Nanobody variants against a Sulfolobaceae 5'-deoxynucleotidase

The nanobody covered a mostly helical surface near the C-terminus of a 5'-deoxynucleotidase from Sulfolobaceae, where hydrophobic side chains lay among charged and polar ones beside a short acidic loop. All structures and effects on binding described here came from computational prediction, with no laboratory measurement behind them.

Target sequence: MSLERVIIGCKNLVRTGWMQRGVPPSIGETVSQHSWEAAVLAYYLASKLKEKGVKINPERASVIALFHDVAESLLGDLPKWASERIEEKEEIELEAIKELGLDVELFIEYKEMKSLEGKIAKLCDRLSTYMQAKRYAKLGYDVSEIIKTYEKEIENLMKDEKLSLIINEINNLIKNING

Starting nanobody (VHH): EVQLVESGGGLVQPGGSLRLSCAASGRTDDISAMAWYRQAPGKGRELVAGIITEVGTNYADSVKGRFTISRDNAKNTLYLQMNSLRPEDTAVYYCAAAVRLLGLDDLFDESNMDYWGQGTLVTVSS

Predicted structure:
């Protein structure tokens, strides 16, 4: 497998969850668009934590977020129903990352949330999806279930002592959606 | 539903200390943030301190260094340790809780609190 295959796969793969809510593929968010947004958010929010005196590497957080979904270039973007019924999904993801010649430590850091960088990357993945759901809702798509699910997940992650320090920055981002 | 019950208020001399408690019951897993507010006679209600985790992060300037907010998640109890009390601290103290963290301009604005206790009176008098 080559880096070109990863890039093209992620650029052209429309996220399944939106299509399952009636968003046509022609305006569907791709895996690369989501990953880029998550990486931008991770850099921005990790930098805000650093400004508040928290020991964190914003560049590491951004790279973790950027690469968090690269296994989907081989697996496809599995809907939640399928993901929940595949016990070996994480093993298959790791195998895919190895075959792509990429650093498995980035993925492990994201999945296991061992570091603050991994935790904020996970938060920004969820925040990216939440924000995109809000944009689709403004266009009239029924994504209310996705909004509620991701709202709860983000709030649970925000109970972390250090991540809670950026709640105002997160709310400013949400406030400015389409505005 | 969430129910909040304050305790620990009373009469104390200037320079004294008092510890307020707020017991939360009901659907406490829904609570994302908690805070103490106070209302002095003839005044509006104001934030004293707020907390999202077990360590307080949002203190009013008038109480910084004197008051400490804390939360015991195992007991579902919020505390306010008040030291070096002054007559201007005389007020009814209210415990409040919020379900939402997201989409708010100011998390600890009182309009964002979903649940309120009935209050406990603190009087600081010589």
């Amino acid at each position: 497998m080559s880096l070109e295959r990863v890039i093209i796969g992620c650029k052209n793969l429309v996220r399944t969850g939106w299509m399952q809510r009636g968003v046509p593929p022609s305006i569907g968010e791709t895996v690369s668009q989501h990953s880029w947004e998550a990486a931008v958010l991770a850099y921005y929010l990790a930098s805000k934590l650093k400004e508040k005196g928290v020991k964190i590497n914003p560049e590491r957080a951004s790279v973790i977020a950027l690469f968090h979904d690269v296994a989907e270039s081989l697996l496809g973007d599995l809907p939640k129903w399928a993901s929940e019924r595949i016990e070996e999904k994480e093993e298959i993801e790791l195998e895919a990352i190895k075959e792509l010649g990429l650093d498995v430590e980035l993925f492990i850091e994201y999945k296991e949330m061992k570091s603050l960088e991994g935790k904020i990357a996970k938060l920004c993945d969820r925040l990216s999806t939440y924000m995109q759901a809000k944009r689709y809702a403004k266009l009239g798509y029924d994504v209310s279930e996705i909004i509620k699910t991701y709202e709860k997940e983000i709030e649970n992650l925000m109970k972390d002592e250090k991540l809670s320090l950026i709640i105002n920055e997160i709310n400013n981002l949400i406030k400015n959606i389409n505005g | 539903e969430v129910q909040l019950v304050e305790s620990g208020g009373g009469l104390v001399q200037p320079g004294g200390s008092l510890r307020l408690s707020c017991a939360a019951s009901g659907r406490t897993d829904d609570i994302s943030a908690m805070a103490w507010y106070r209302q002095a006679p003839g005044k509006g209600r104001e934030l004293v301190a707020g907390i999202i985790t077990e360590v307080g992060t949002n203190y009013a300037d008038s109480v910084k260094g004197r008051f400490t907010i804390s939360r015991d998640n195992a007991k579902n109890t919020l505390y306010l340790q008040m030291n070096s009390l002054r007559p201007e601290d005389t007020a009814v103290y209210y415990c409040a809780a919020a379900v939402r963290l997201l989409g708010l301009d100011d998390l600890f604005d009182e309009s964002n609190m979903d649940y309120w206790g009935q209050g406990t009176l603190v009087t600081v008098s010589s």

Numbering is sequential along each chain and follows no antibody scheme. Every residue numbered 130 or above belongs to the target, and every substitution was in the binder.

In the starting model, CDR2 lay by the acidic loop, with I52 against target S164 and I167, T53 against K159 and E161, and V55 against E161. In CDR3, L101 met target E155, while L102 nestled among E151, I154, E155 and I174. The backbones of L101, G103 and L104 hydrogen-bonded to target N171, and D105 formed a salt bridge with K175. Each trial was built on and compared with the best design so far, called the parent.

1. Computed G103A against the parent; the outcome was strongly negative for binding. This CDR3 glycine had hydrogen-bonded through its backbone to target N171, and with alanine the nanobody could not be placed reliably. Glycine fits tight spaces and unusual backbone angles, so even a methyl group may have crowded the helix or strained the loop.

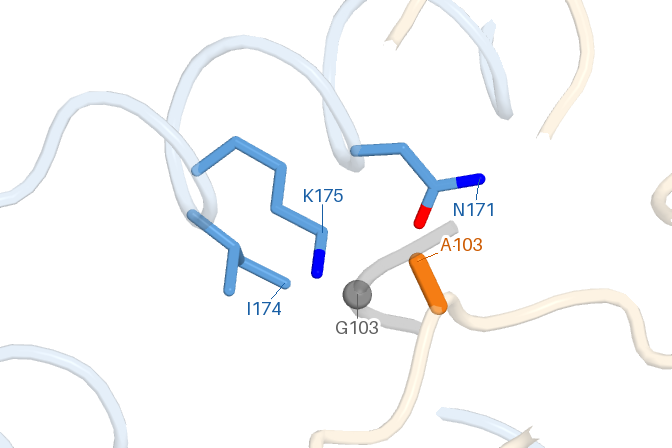
G103A, with the old side chain in gray, the new one in orange, and target N171, I174 and K175 in blue. These views use one predicted model apiece and draw its polar contacts as dashes; the text goes by what most predictions agree on, which may be fewer bonds.

2. The L102F change was predicted to hurt binding severely. The CDR3 leucine had rested against the hydrophobic target residues I154 and I174 and their neighbors E151 and E155. The variant gave no dependable complex. Since both side chains are nonpolar, the likely problem was the size and rigidity of the ring.

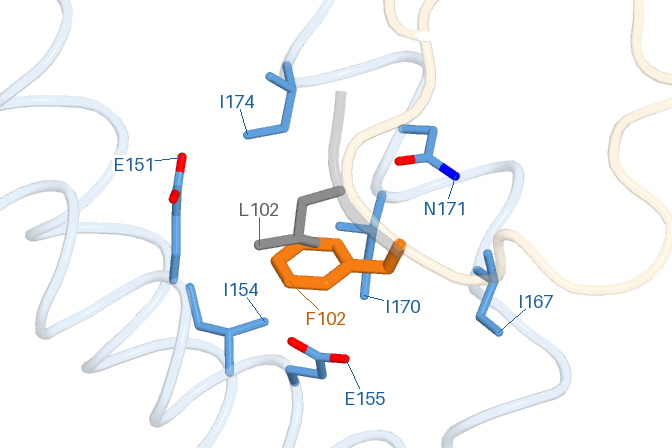
L102F among target E151, I154, E155, I170 and I174.

3. Next came T53F, which was expected to worsen binding greatly. The small CDR2 threonine had touched target K159 and E161, whereas the variant's position on the target was uncertain. A bulky aromatic group was plausibly a poor match for this charged turn.

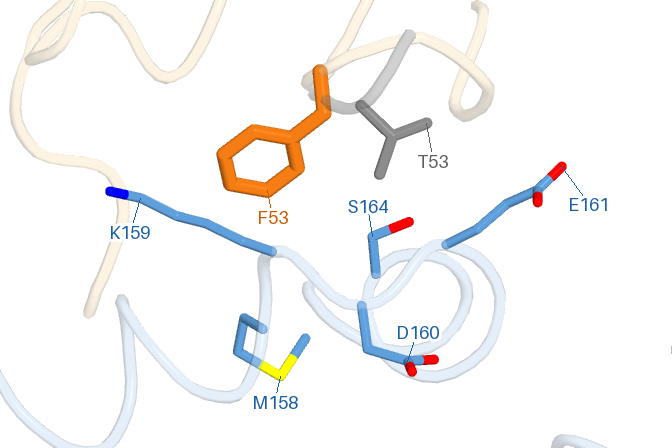
T53F beside target M158, K159, D160, E161 and S164.

4. The variant with D29S and R100Y showed a large loss in predicted affinity. D29 in CDR1 had only grazed target K159, as had R100 in CDR3 with E155, and no trustworthy pose remained. Both substitutions removed a charge opposite to that of the nearby target residue, which may have mattered, but such faint contacts did not explain the size of the loss or identify which change caused it.

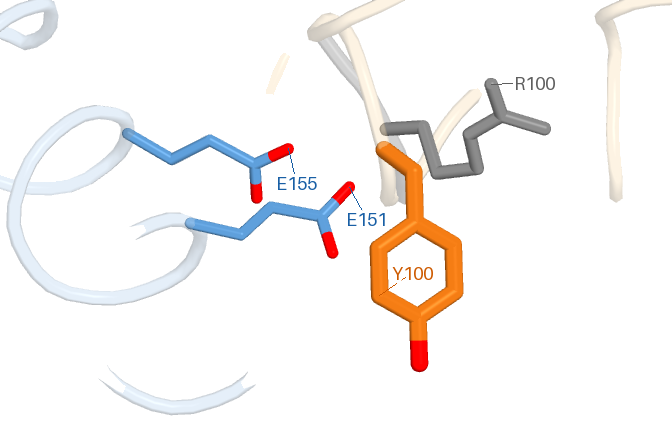
R100Y near target E151 and E155.

5. Computed G103M against the parent; the result was strongly negative for binding. No reliable complex replaced the one in which the glycine backbone bonded to target N171. A long, flexible side chain failed as alanine had, suggesting little tolerance for any side chain here.

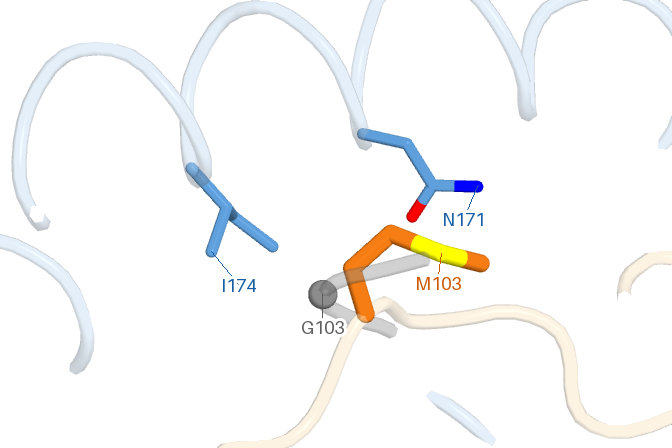
G103M next to target N171 and I174.

6. The combined D29S and G103Q change hurt predicted binding badly. The parent's light touch on target K159 and backbone bond to N171 gave way to an unresolved arrangement. Polar glutamine fitted the pattern of losses on replacing G103, although D29S could also have contributed.

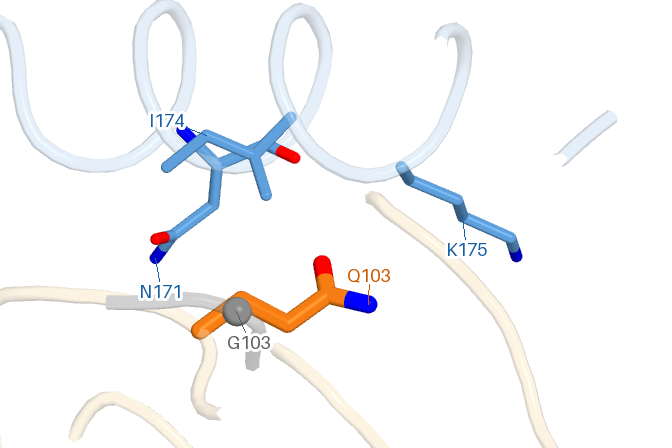
G103Q with target N171, I174 and K175.

7. This trial tested D105L, which greatly worsened modelled binding. The CDR3 aspartate had paired with target K175, and the variant could not be docked with confidence. Leucine is roughly similar in shape but uncharged, so loss of the salt bridge was a reasonable explanation. The starting design remained the parent.

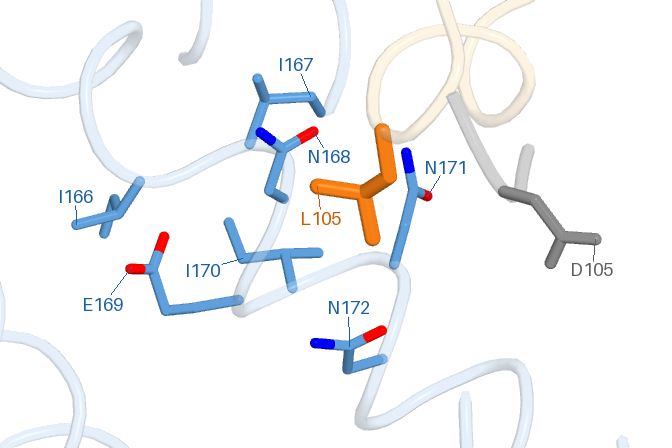
D105L, with the variant laid onto the earlier design's pose, beside target I166 through N172.

8. Variant V55L gave a gain in predicted affinity. Like valine, the CDR2 leucine lay against target E161, but it also made a backbone hydrogen bond to that residue. Elsewhere, the backbone of binder E54 bonded to E161, T53 bonded to S164, and L101 reached M158. The longer side chain may have let CDR2 settle more favorably against the acidic loop. V55L was carried forward.

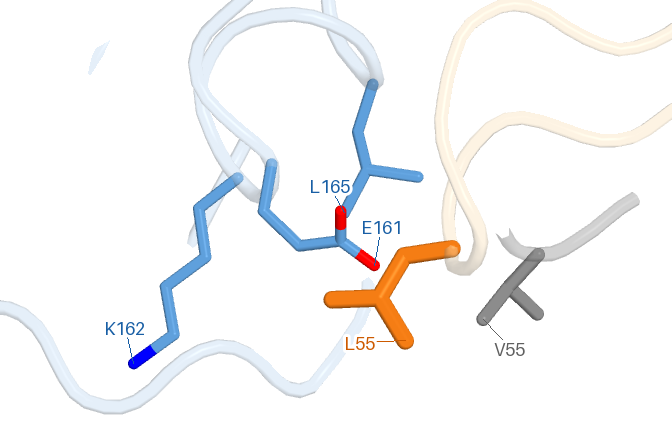
V55L, with the old binder laid onto the new pose, near target E161, K162 and L165.

9. Computed T53F with L101V against the new parent; the outcome was strongly negative for binding. T53 had hydrogen-bonded to target S164 and the backbone of E161. L101 in CDR3 had covered M158 and I167 while its backbone bonded to E155 and N171. The variant had no credible pose. Phenylalanine lacked the hydroxyl and valine had less reach, but T53F had already failed alone, so the cost of L101V remained unknown.

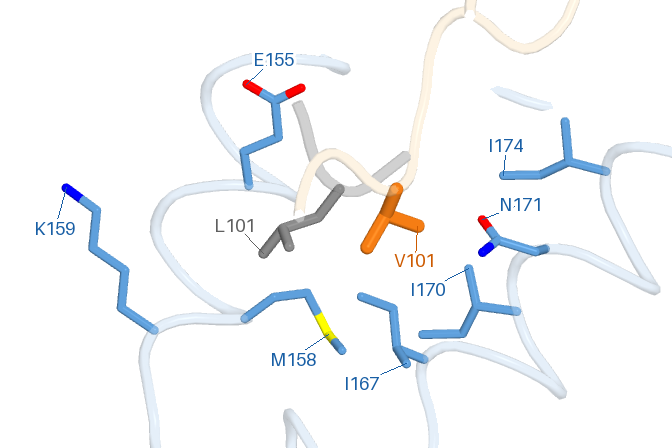
L101V among target E155, M158, I167 and N171.

10. The L55G change was predicted to hurt binding severely. Leucine had supplied packing and a backbone bond at target E161, and without it the binding mode became uncertain. Glycine probably sacrificed that packing and made CDR2 more flexible.

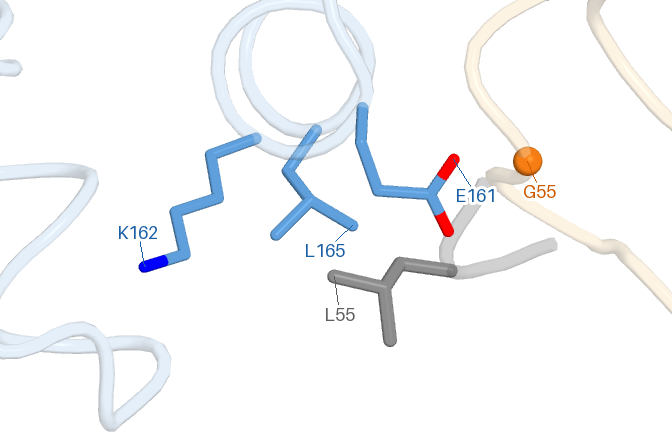
L55G, with the variant laid onto the earlier design's pose, by target E161, K162 and L165.

11. Next came S32L, which improved computed binding. The CDR1 serine had scarcely reached target E155 and K159, whereas leucine lay against E155. The carbon portion of a glutamate offers a surface for nonpolar packing, which may account for the gain. It came even though binder E54 and L55 lost their backbone bonds to E161 and L102 lost contact with M158. S32L joined V55L in the parent.

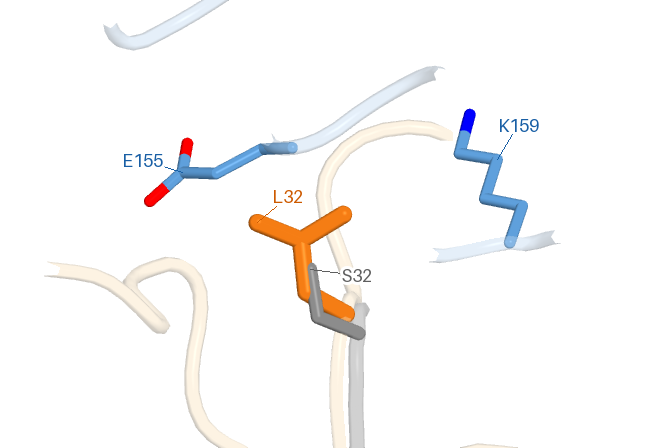
S32L beside target E155 and K159.

12. The variant with L32F and E54D showed a loss in predicted affinity. At position 32, phenylalanine leaned on target M158 where leucine had met E155. In CDR2, E54 had only brushed target E161, but the shorter aspartate put its negative charge close to that glutamate. Repulsion, the shifted packing or both could have been responsible, and neither substitution was kept.

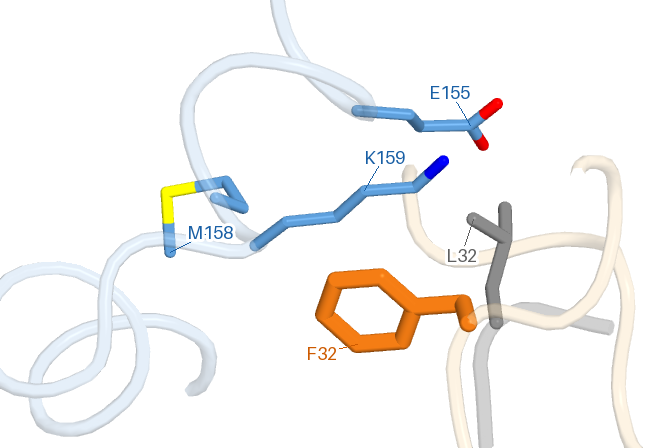
L32F with target E155, M158 and K159.

13. Computed L55I against the parent; the result was negative for binding. Leucine had touched both E161 and L165 on the target, while isoleucine kept only E161. Contact with target K159 also passed from binder T53 to L32. Isoleucine, like the earlier valine, branches next to the backbone, so leucine's more distant branch appeared to suit this site better.

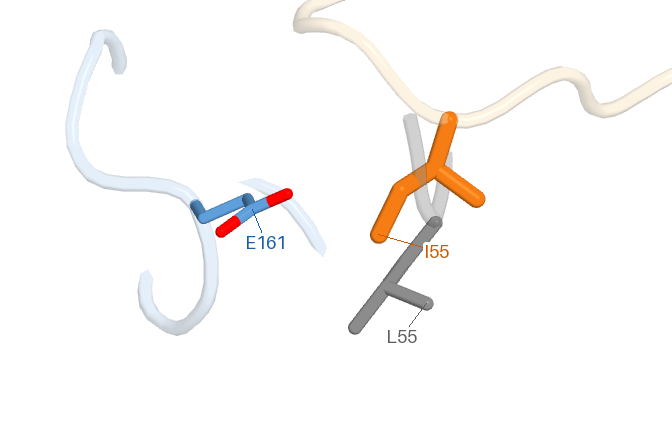
L55I, with the old binder laid onto the new pose, next to target E161.

14. The combined G56N and L104Y change helped predicted binding. G56 in CDR2 had hardly touched target S164 and L165, and asparagine added a hydrogen bond to the S164 backbone. In CDR3, L104 had only marginal contact with target N171 in this parent, whereas Y104 made a backbone bond to it, as seen at this position in the starting model. Binder L55 gained contact with K162, and I52 eased away from S164. The two substitutions were not tested separately, so neither could be given the credit, and both were carried forward.

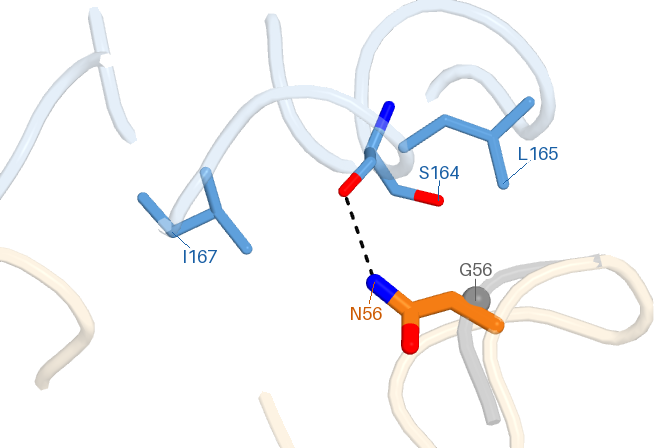
G56N near target S164, L165 and I167.

15. This trial tested I52Y, which greatly worsened modelled binding. The CDR2 isoleucine had sat at the edge of contact with target M158, S164 and I167. Tyrosine pressed against M158 and S164 and hydrogen-bonded to the M158 backbone, but binder L102 lost both its packing and its backbone bond to E155. The larger ring may have won local contacts at the cost of unseating CDR3.

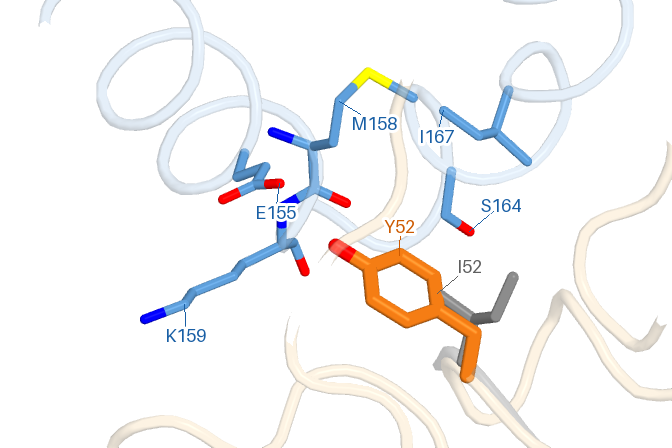
I52Y with target E155, M158, K159, S164 and I167.

16. The variant with L32R and T53N showed a large loss in predicted affinity. L32 had lain against target E155 and K159; arginine formed a salt bridge with the glutamate but brought its positive charge near the lysine. N53 kept threonine's contact with target E161 and hydrogen bond to S164, but no longer packed against S164. Binder L55 also lost K162, and L101 lost M158. Repulsion and looser packing may have outweighed the salt bridge, though the share of each substitution was unclear.

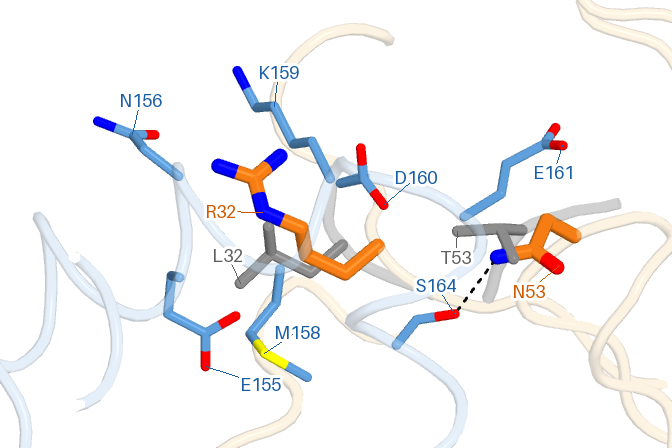
T53N and L32R beside target E155, M158, K159, E161 and S164.

The best design overall came from trial 14 and carried S32L, V55L, G56N and L104Y. Its predicted binding was far better than that of the starting nanobody, and its interface was modelled with confidence.

Final nanobody: EVQLVESGGGLVQPGGSLRLSCAASGRTDDILAMAWYRQAPGKGRELVAGIITELNTNYADSVKGRFTISRDNAKNTLYLQMNSLRPEDTAVYYCAAAVRLLGYDDLFDESNMDYWGQGTLVTVSS

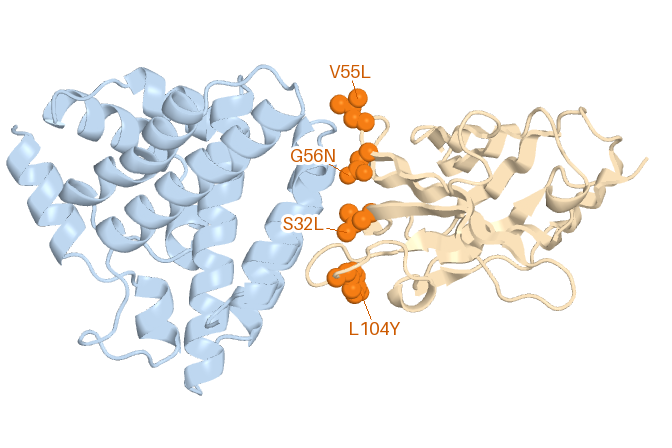
The whole final complex, with the target in pale blue, the binder in pale orange and the side chains that differ from the start as orange spheres.

The predictions favored a binder that held CDR3 close to the target helices. Leucines covered the hydrophobic patch, with binder L101 on M158 and I167, L102 among Y130, I154 and I174, and L107 on I167. The backbone at positions 101, 103 and 104 bonded to target N171, with glycine preferred at 103, and aspartate at 105 paired with K175. Outside CDR3, the models favored leucine at 32 against target E155 and K159, leucine at 55 against E161 and K162, and a small threonine at 53 bonding to S164. Asparagine at 56 and tyrosine at 104 were favored as a pair.

The predictions argued against adding a side chain at binder position 103, placing aromatic rings at 52, 53 or 102, exchanging the charge at 105 for a hydrophobe, and using glycine or a beta-branched residue at 55. Less certainly, since the evidence came from paired substitutions, they disfavored like charges near target K159 or E161. A new hydrogen bond or salt bridge did not ensure better predicted binding when packing elsewhere was lost.